Interviewer: This site mixes exposed strands, oily side chains and a helix carrying both kinds of charge. How does a binder cover such a surface without stranding polar groups away from water? The target is a ubiquitin-like domain-containing protein from Erythranthe guttata, and the binder is a nanobody.

Target sequence: MAAAGAQRVKEEKSEIIILNIQYNETGGQKYSFSTFTDVPLKEIFRKFCNNQDLIYGSIRFMIDGDRIRETQTPRDLKLEDGDLIDAFNDQIGGGCW

Starting nanobody: EVQLVESGGGLVQPGGSLRLSCAASGVTFSFTIMGWFRQAPGKGREFVATHLEQLPSGRTNYADSVKGRFTISRDNAGNSVYLQMNSLRAEDTAVYYCLFLADMVEVNDKDLKYWGQGTQVTVSS

Co-folded model of the target and the binder:
């Protein structure tokens, strides 16, 4: 019962999480990476694109069928260790129709 | 083959300081996160400190028990990590392990996590 003052809002702890990216355009190879749960995923996506010689911004990243906004963090999306992010080329062939 | 070599452990009196080093060799890829964990006898391995190399700037995190006393850093080449331990206490006695997390690896090609073999730190009068 002594801990009522200890319930002050603390900085949320930064935790290491391991996530996977699968690039579905080149045979579906999976890549594992690590980051903190409070770091925006765009940092990892930029590294992935650089590693794969892809233009950042030409790739959409999705989890469970939903597009990830690049400013979101693993904490925002409640991601867990081992979660899979799918990477696709943006719909370049999708014209104005 | 990746090898992590820890050094700098030893026996020190309370209030003393030690500087741990860990260097990776045999590596052709980079590490985004480097860190230190410790394990006291009969206990689980616990987090001590991490360094995240991310743009635009690096980030460090510490366990509450070591904040203000321990400082993690890495060298310019990015394949070595250091732990400066000041104001050491008996409860800091443990085997200290470095951890290197590969930046990004193909699954089935390389491991993501690399642990050192450990270096003993003993704080005793």
């Amino acid at each position: 019962m002594a801990a009522a003052g200890a319930q002050r809002v603390k900085e949320e702890k930064s935790e290491i999480i391991i996530l996977n990216i699968q690039y579905n355009e080149t045979g579906g190879q999976k890549y594992s990476f690590s980051t903190f749960t409070d770091v925006p995923l765009k940092e990892i996506f930029r590294k992935f694109c650089n590693n794969q010689d892809l233009i950042y911004g030409s790739i959409r990243f999705m989890i469970d069928g939903d597009r990830i906004r690049e400013t979101q963090t693993p904490r925002d999306l409640k991601l867990e260790d081992g979660d899979l992010i799918d990477a696709f080329n943006d719909q370049i062939g999708g014209g104005c129709w | 083959e990746v090898q992590l070599v820890e050094s700098g452990g030893g026996l020190v009196q309370p209030g003393g300081s030690l500087r741990l080093s860990c260097a990776a060799s045999g590596v052709t890829f980079s590490f985004t996160i480097m860190g230190w964990f410790r394990q006291a006898p009969g206990k689980g391995r616990e987090f001590v400190a991490t360094h995240l190399e991310q743009l635009p700037s690096g980030r460090t995190n510490y366990a509450d028990s070591v904040k203000g006393r321990f400082t993690i850093s890495r060298d310019n080449a990015g394949n070595s990590v250091y732990l400066q331990m000041n104001s050491l206490r008996a409860e800091d006695t443990a085997v200290y392990y470095c951890l290197f997390l590969a930046d990004m690896v193909e699954v089935n090609d390389k491991d993501l996590k690399y642990w050192g073999q450990g270096t003993q730190v003993t704080v005793s009068s």

Designer: The structures and binding effects here are all model predictions, not experimental findings. Numbering runs sequentially along each chain, without an antibody scheme, and CDR1 to CDR3 are the binder's variable loops. Each step mutates the parent, the best design so far. At the outset, the model cannot place the nanobody reliably on the target.

Interviewer: What happens with asparagine in place of Met104, in CDR3?

Designer: It comes out behind in the prediction, so the parent stays. A flexible hydrophobic side chain becomes short and polar, but neither design has a dependable pose to explain the result.

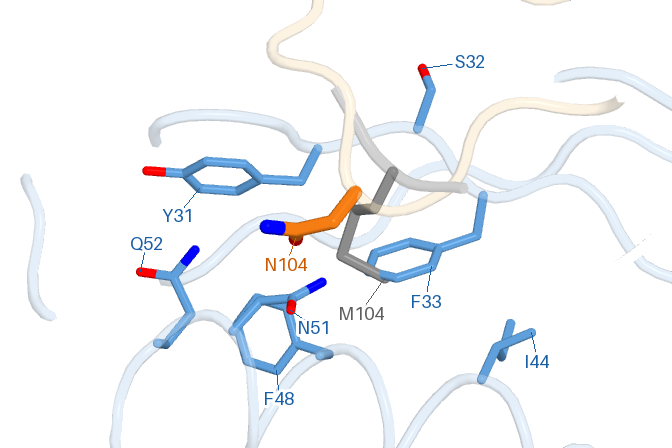
Asparagine in place of Met104 near target Phe33, Ile44 and Phe48, with the old side chain gray, the new one orange and target residues blue. Dashes in these pictures mark polar contacts in a single prediction; the discussion ignores those that don't recur across predictions.

Interviewer: And arginine in place of Leu101 with threonine in place of Val107, both in CDR3?

Designer: The pair is inferior by the score and is dropped. Both mutations make the loop more polar, but its placement remains uncertain, and neither can be blamed alone.

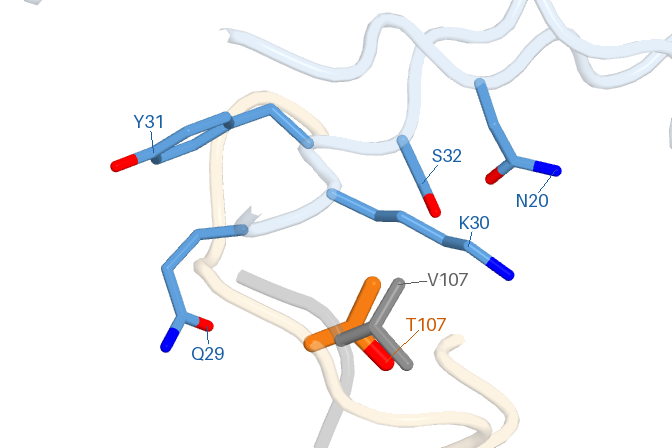
Threonine in place of Val107, with target Asn20, Lys30 and Ser32.

Interviewer: What about aspartate in place of Pro56, in CDR2, with threonine in place of Val107?

Designer: That design is more likely to bind, by the model, and becomes the parent. A credible pose now appears. Binder Thr107 hydrogen bonds to target Asn20 and Ser32, rests against target Lys30 and pairs with its backbone, as neighboring strands do. Binder Asp56 has no consistent partner at this stage. The mutations arrive together, so the credit cannot be divided.

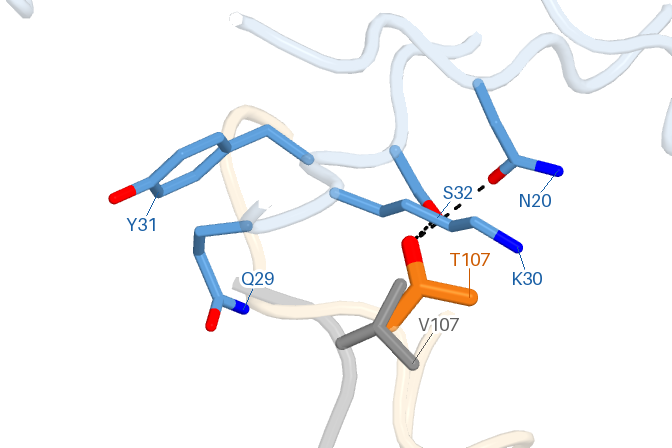
Threonine in place of Val107, with target Asn20, Lys30 and Ser32.

Interviewer: How does alanine in place of Leu99, in CDR3, fare?

Designer: It falls far behind in the prediction and is discarded. The leucine only grazes target Ile16, yet with alanine the pose becomes unreliable. So light a contact hardly explains that; perhaps the leucine supports the binder's own loop.

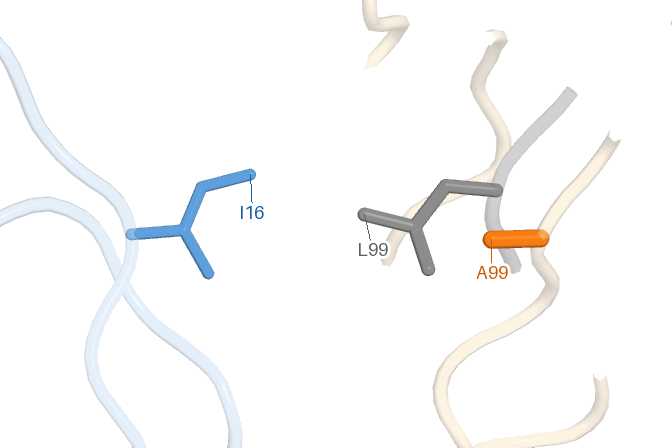
Alanine in place of Leu99, with target Ile16.

Interviewer: Suppose we put threonine in place of Ile33, in CDR1, and glutamate in place of Arg59, in CDR2?

Designer: By the model, binding is less likely, and the parent stands. Binder Ile33 lies against target Ile16, Ser34, Thr35 and Phe36. Binder Arg59 touches target Phe36 and Val39 and forms a salt bridge with Asp38. The mutant has no trustworthy pose. Reduced hydrophobic cover or an acid facing an acid could each be responsible.

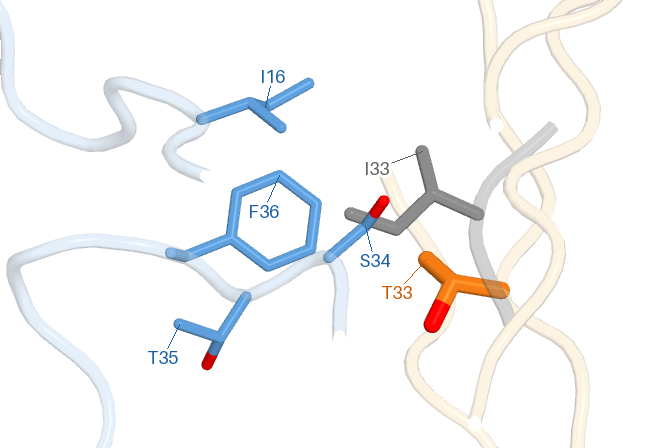
Threonine in place of Ile33, with target Ile16, Ser34, Thr35 and Phe36.

Interviewer: What does arginine in place of Glu106, in CDR3, do?

Designer: It is superior by the score and is carried forward. Both side chains lie against target Gln29 and Tyr31, while binder Asp103 loses its salt bridge to target Lys47. Arginine's flat, charged end may suit the tyrosine ring better than a carboxylate does, but the contacts alone do not explain the gain.

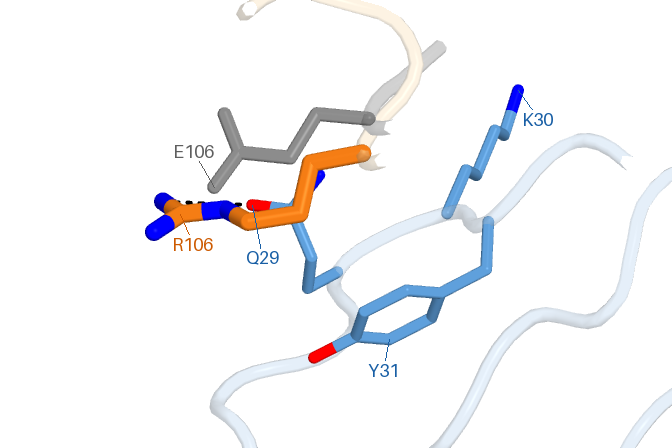
Arginine in place of Glu106, with target Gln29, Lys30 and Tyr31.

Interviewer: And phenylalanine in place of Leu112, also in CDR3?

Designer: This step comes out behind in the prediction, so leucine stays. The leucine touches target Ile18, Ser32 and Phe33, whereas the ring keeps only Ile18. Binder Ile33 also loses target Phe36, and binder Lys113 loses target Ile18. In this parent, the larger side chain seems to shift the fit.

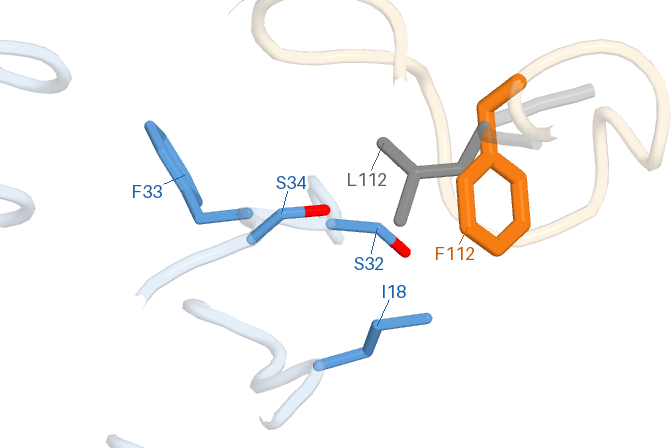
Phenylalanine in place of Leu112, with target Ile18, Ser32 and Phe33.

Interviewer: What follows from glutamine in place of Leu52, in CDR2?

Designer: The mutant is less likely to bind, by the model, and is set aside. Leucine covers target Phe36 and Val39; glutamine retains just Phe36. Binder Asn61, Met104 and Lys113 also part from target Phe36, Tyr31 and Ile18, respectively. An amide is probably a poor match for this oily patch.

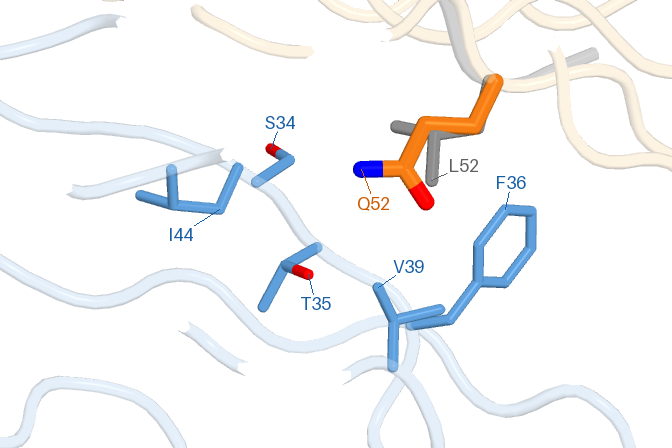
Glutamine in place of Leu52, with target Phe36 and Val39.

Interviewer: How about leucine in place of Gln54, in the same loop?

Designer: It comes out far ahead in the prediction and gives the new parent. Either residue rests against target Glu43, so the visible differences lie elsewhere along the helix. Target Lys47 gains a hydrogen bond from binder Thr32 and regains its salt bridge with binder Asp103. Binder Leu55 reaches target Asn50, although binder Lys113 leaves target Ile18. Leucine may sit better on the glutamate's hydrocarbon stem, settling the surrounding loops.

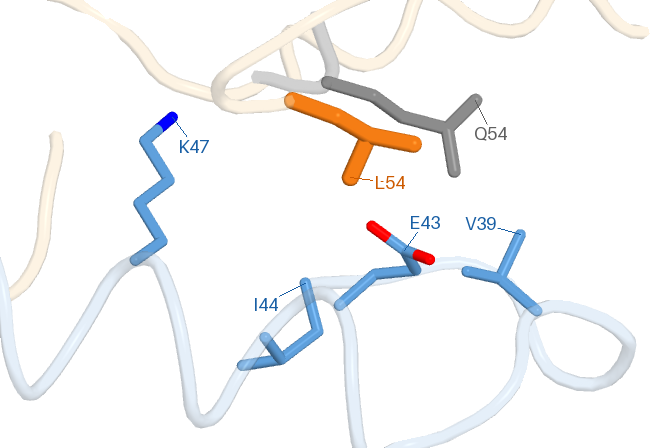
Leucine in place of Gln54, with target Val39, Glu43, Ile44 and Lys47.

Interviewer: Take proline in place of Glu53, in CDR2, with isoleucine in place of Val105, in CDR3. What happens?

Designer: By the score it is far inferior, and neither mutation is kept. The backbone of binder Glu53 hydrogen bonds to target Lys47, which proline merely brushes. Binder Val105 pairs with the backbone of target Ser32; isoleucine instead leans on target Tyr31, and binder Met104 takes over the pairing. Binder Thr32 loses its bond to target Lys47, and binder Leu52 loses target Val39. Either the disturbed helix contacts or the shifted strand pairing could be costly.

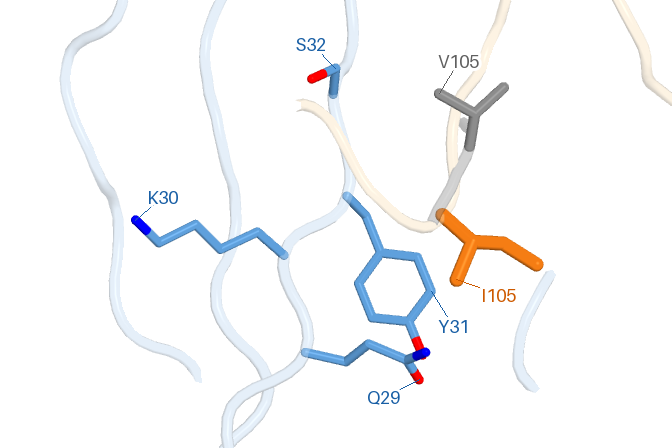
Isoleucine in place of Val105, with target Tyr31 and Ser32.

Interviewer: What of asparagine in place of Ile33, in CDR1?

Designer: The prediction puts it behind the parent, which stays. Asparagine hydrogen bonds to target Ser34 but gives up isoleucine's broad contact with target Ile16 and the strand from Ser34 to Phe36. Binder Thr50 picks up target Ile16, while binder Leu52 loses target Val39. The new bond apparently does not repay the lost hydrophobic packing.

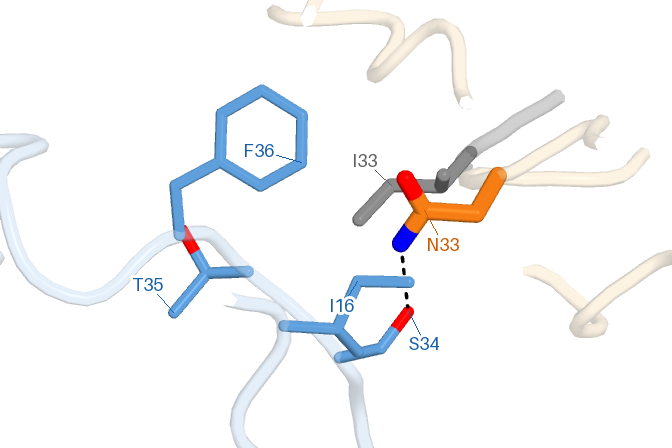
Asparagine in place of Ile33, with target Ile16, Ser34 and Phe36.

Interviewer: What does phenylalanine in place of Leu112 do in the current parent?

Designer: It is about level by the score and is not adopted. Leucine here touches target Ile18 and Ser32; the ring adds Phe33 and Ser34, and binder Leu54 reaches target Val39. More contact need not mean better predicted binding, and the same mutation can behave differently in different parents.

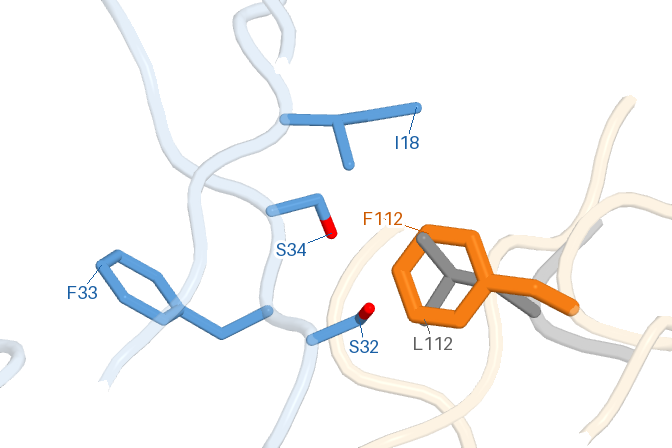
Phenylalanine in place of Leu112, with target Ile18, Ser32, Phe33 and Ser34.

Interviewer: And isoleucine in place of Thr32, in CDR1?

Designer: That makes binding less likely, by the model, so threonine remains. Its hydrogen bond to target Lys47 gives way to simple packing, though binder Thr107 gains a bond to target Ser32. The lysine's charged tip probably prefers a polar partner.

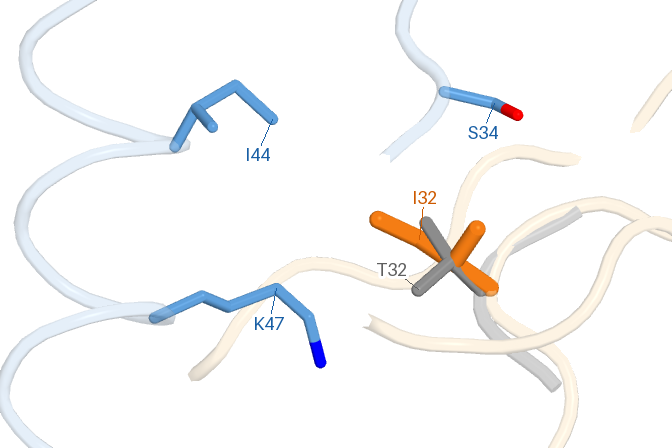
Isoleucine in place of Thr32, with target Ser34, Ile44 and Lys47.

Interviewer: How do phenylalanine in place of Leu52 and asparagine in place of Asp56 fare together in CDR2?

Designer: They come out far behind in the prediction and are dropped. The ring keeps target Phe36 and Val39 and adds Thr35. Binder Asp56 forms a salt bridge with target Arg46 in this parent, but asparagine scarcely reaches it. Binder Asn61 loses target Phe36, and binder Arg59 gains a hydrogen bond to target Ser14. Crowding by the ring and loss of charge are both possible causes, which this step cannot separate.

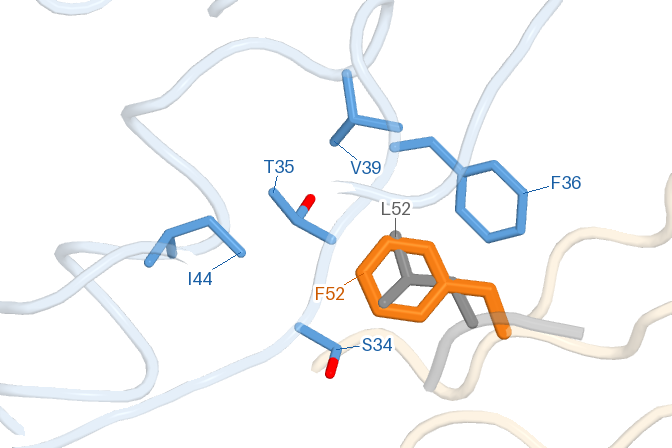
Phenylalanine in place of Leu52, with target Thr35, Phe36 and Val39.

Interviewer: What about glutamate in place of Leu55, also in CDR2?

Designer: It is far inferior by the score, leaving the parent unchanged. Leucine lies along target Arg46, Lys47 and Asn50. Glutamate still touches both basic residues and hydrogen bonds to Asn50, but forms no salt bridge. Elsewhere, binder Asn61 bonds to the backbone of target Ser14, and binder Met104 pairs with the backbone of target Ser32 and touches Asn51. Despite these additions, I suspect that partly burying a carboxylate costs more than it returns. Arginine and lysine have long hydrocarbon stems that can suit leucine.

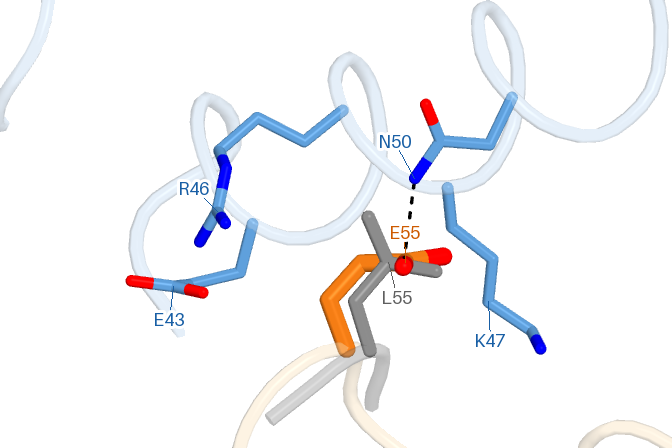
Glutamate in place of Leu55, with target Arg46, Lys47 and Asn50.

Interviewer: What happens with alanine in place of Thr50, in CDR2, plus phenylalanine in place of Leu112?

Designer: The pair is more likely to bind, by the model, and both are carried forward. Alanine keeps threonine's contact with target Phe36, while the ring adds target Phe33 to Ile18 and Ser32. Phenylalanine alone is level in this same parent, which suggests that alanine contributes, by itself or in combination. A small nonpolar group may fit more easily beside target Phe36.

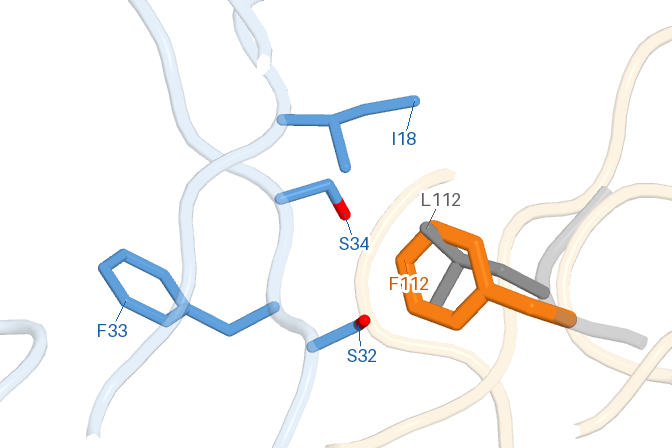
Phenylalanine in place of Leu112, with target Ile18, Ser32 and Phe33.

Interviewer: And alanine in place of both Val105 and Thr107, in CDR3?

Designer: The prediction is about even, so the parent is retained. Backbone pairing with target Ser32 and Lys30 survives, as does packing against Lys30; only threonine's extra bond to that lysine's backbone disappears. These positions seem to work mainly through their main chain.

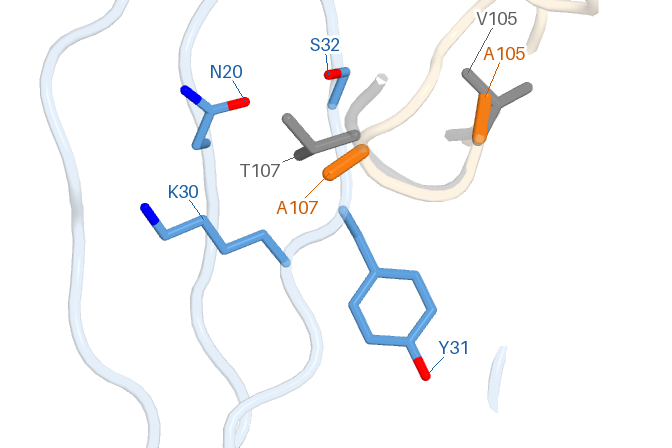
Alanine in place of both Val105 and Thr107, with target Lys30, Tyr31 and Ser32.

Interviewer: How does serine in place of Asp56, in CDR2, fare?

Designer: It is about as likely to bind, by the model, and aspartate stays. Serine loses the salt bridge to target Arg46 and finds no lasting partner. The bridge therefore seems to add little, which points suspicion toward the phenylalanine at binder position 52 in the earlier pair, without proving it.

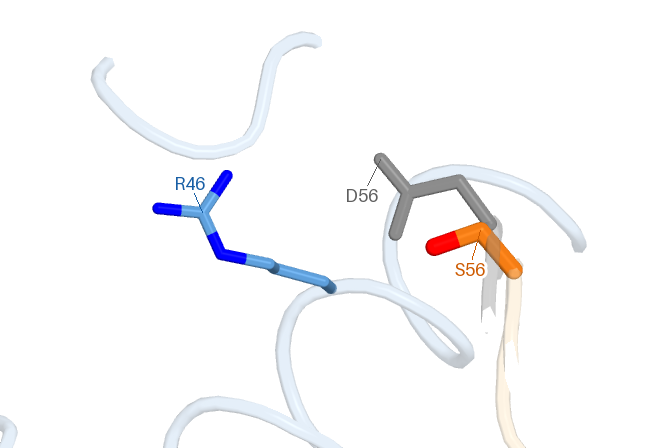
Serine in place of Asp56, with target Arg46.

Interviewer: What about phenylalanine in place of Leu101, in CDR3?

Designer: By the score it roughly ties, and it is not taken up. Leucine touches target Ser34, and the ring extends to Ile16 and Ile18 as well. The contacts do not explain why that extra cover brings no gain.

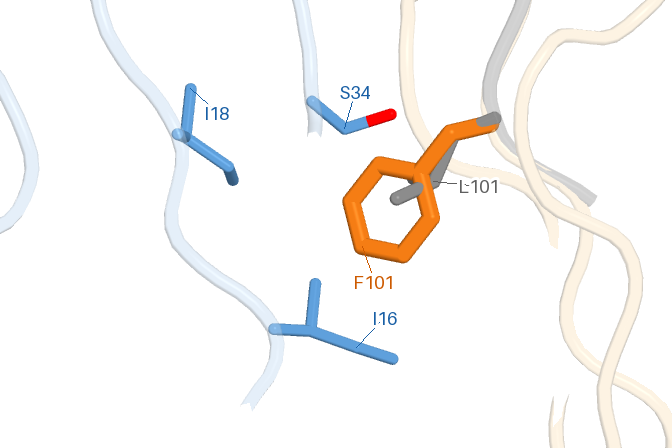
Phenylalanine in place of Leu101, with target Ile16, Ile18 and Ser34.

Interviewer: Which design is best overall?

Designer: The one carrying Ala50, Leu54, Asp56, Arg106, Thr107 and Phe112. It comes out far ahead of the starting nanobody in the prediction, with a confidently modelled interface.

Its sequence: EVQLVESGGGLVQPGGSLRLSCAASGVTFSFTIMGWFRQAPGKGREFVAAHLELLDSGRTNYADSVKGRFTISRDNAGNSVYLQMNSLRAEDTAVYYCLFLADMVRTNDKDFKYWGQGTQVTVSS

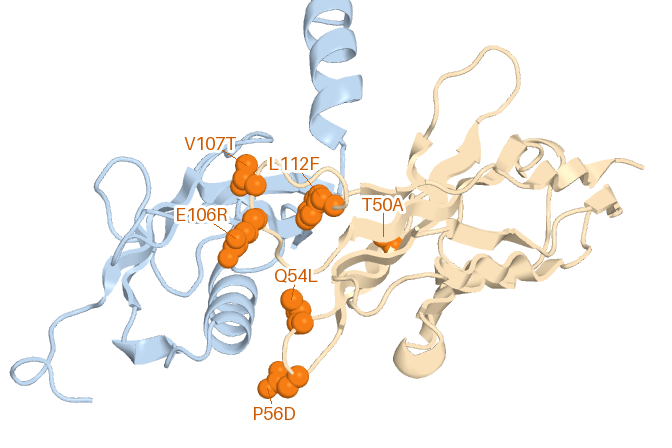
The whole final complex, with the target pale blue, the binder pale orange and side chains that differ from the start as orange spheres.

Interviewer: So what does this target want from a binder?

Designer: The predictions favor a hydrophobic center, with binder Ile33 and Leu52 covering the patch formed by target Ile16, Phe36 and Val39, and a small Ala50 beside them, at least when Phe112 is present. Binder framework residues Phe37 and Phe47 also meet target Ile16, while binder Met104 sits among target Phe33, Ile44 and Phe48. At the rim, binder Arg59 pairs with target Asp38, though its contribution is not isolated.

Along the helix, they favor leucines at binder positions 54 and 55 and a polar Thr32, which joins the backbone of binder Glu53 and the charge of binder Asp103 around target Lys47. Along the strand, they favor backbone pairing from binder positions 105 and 107, where alanine suffices, with arginine preferred over glutamate between them.

They argue against polar replacements at binder positions 33, 52 and 104, shrinking Leu99, removing the hydroxyl of Thr32, and putting an acid at position 55 merely because the nearby target surface is positive.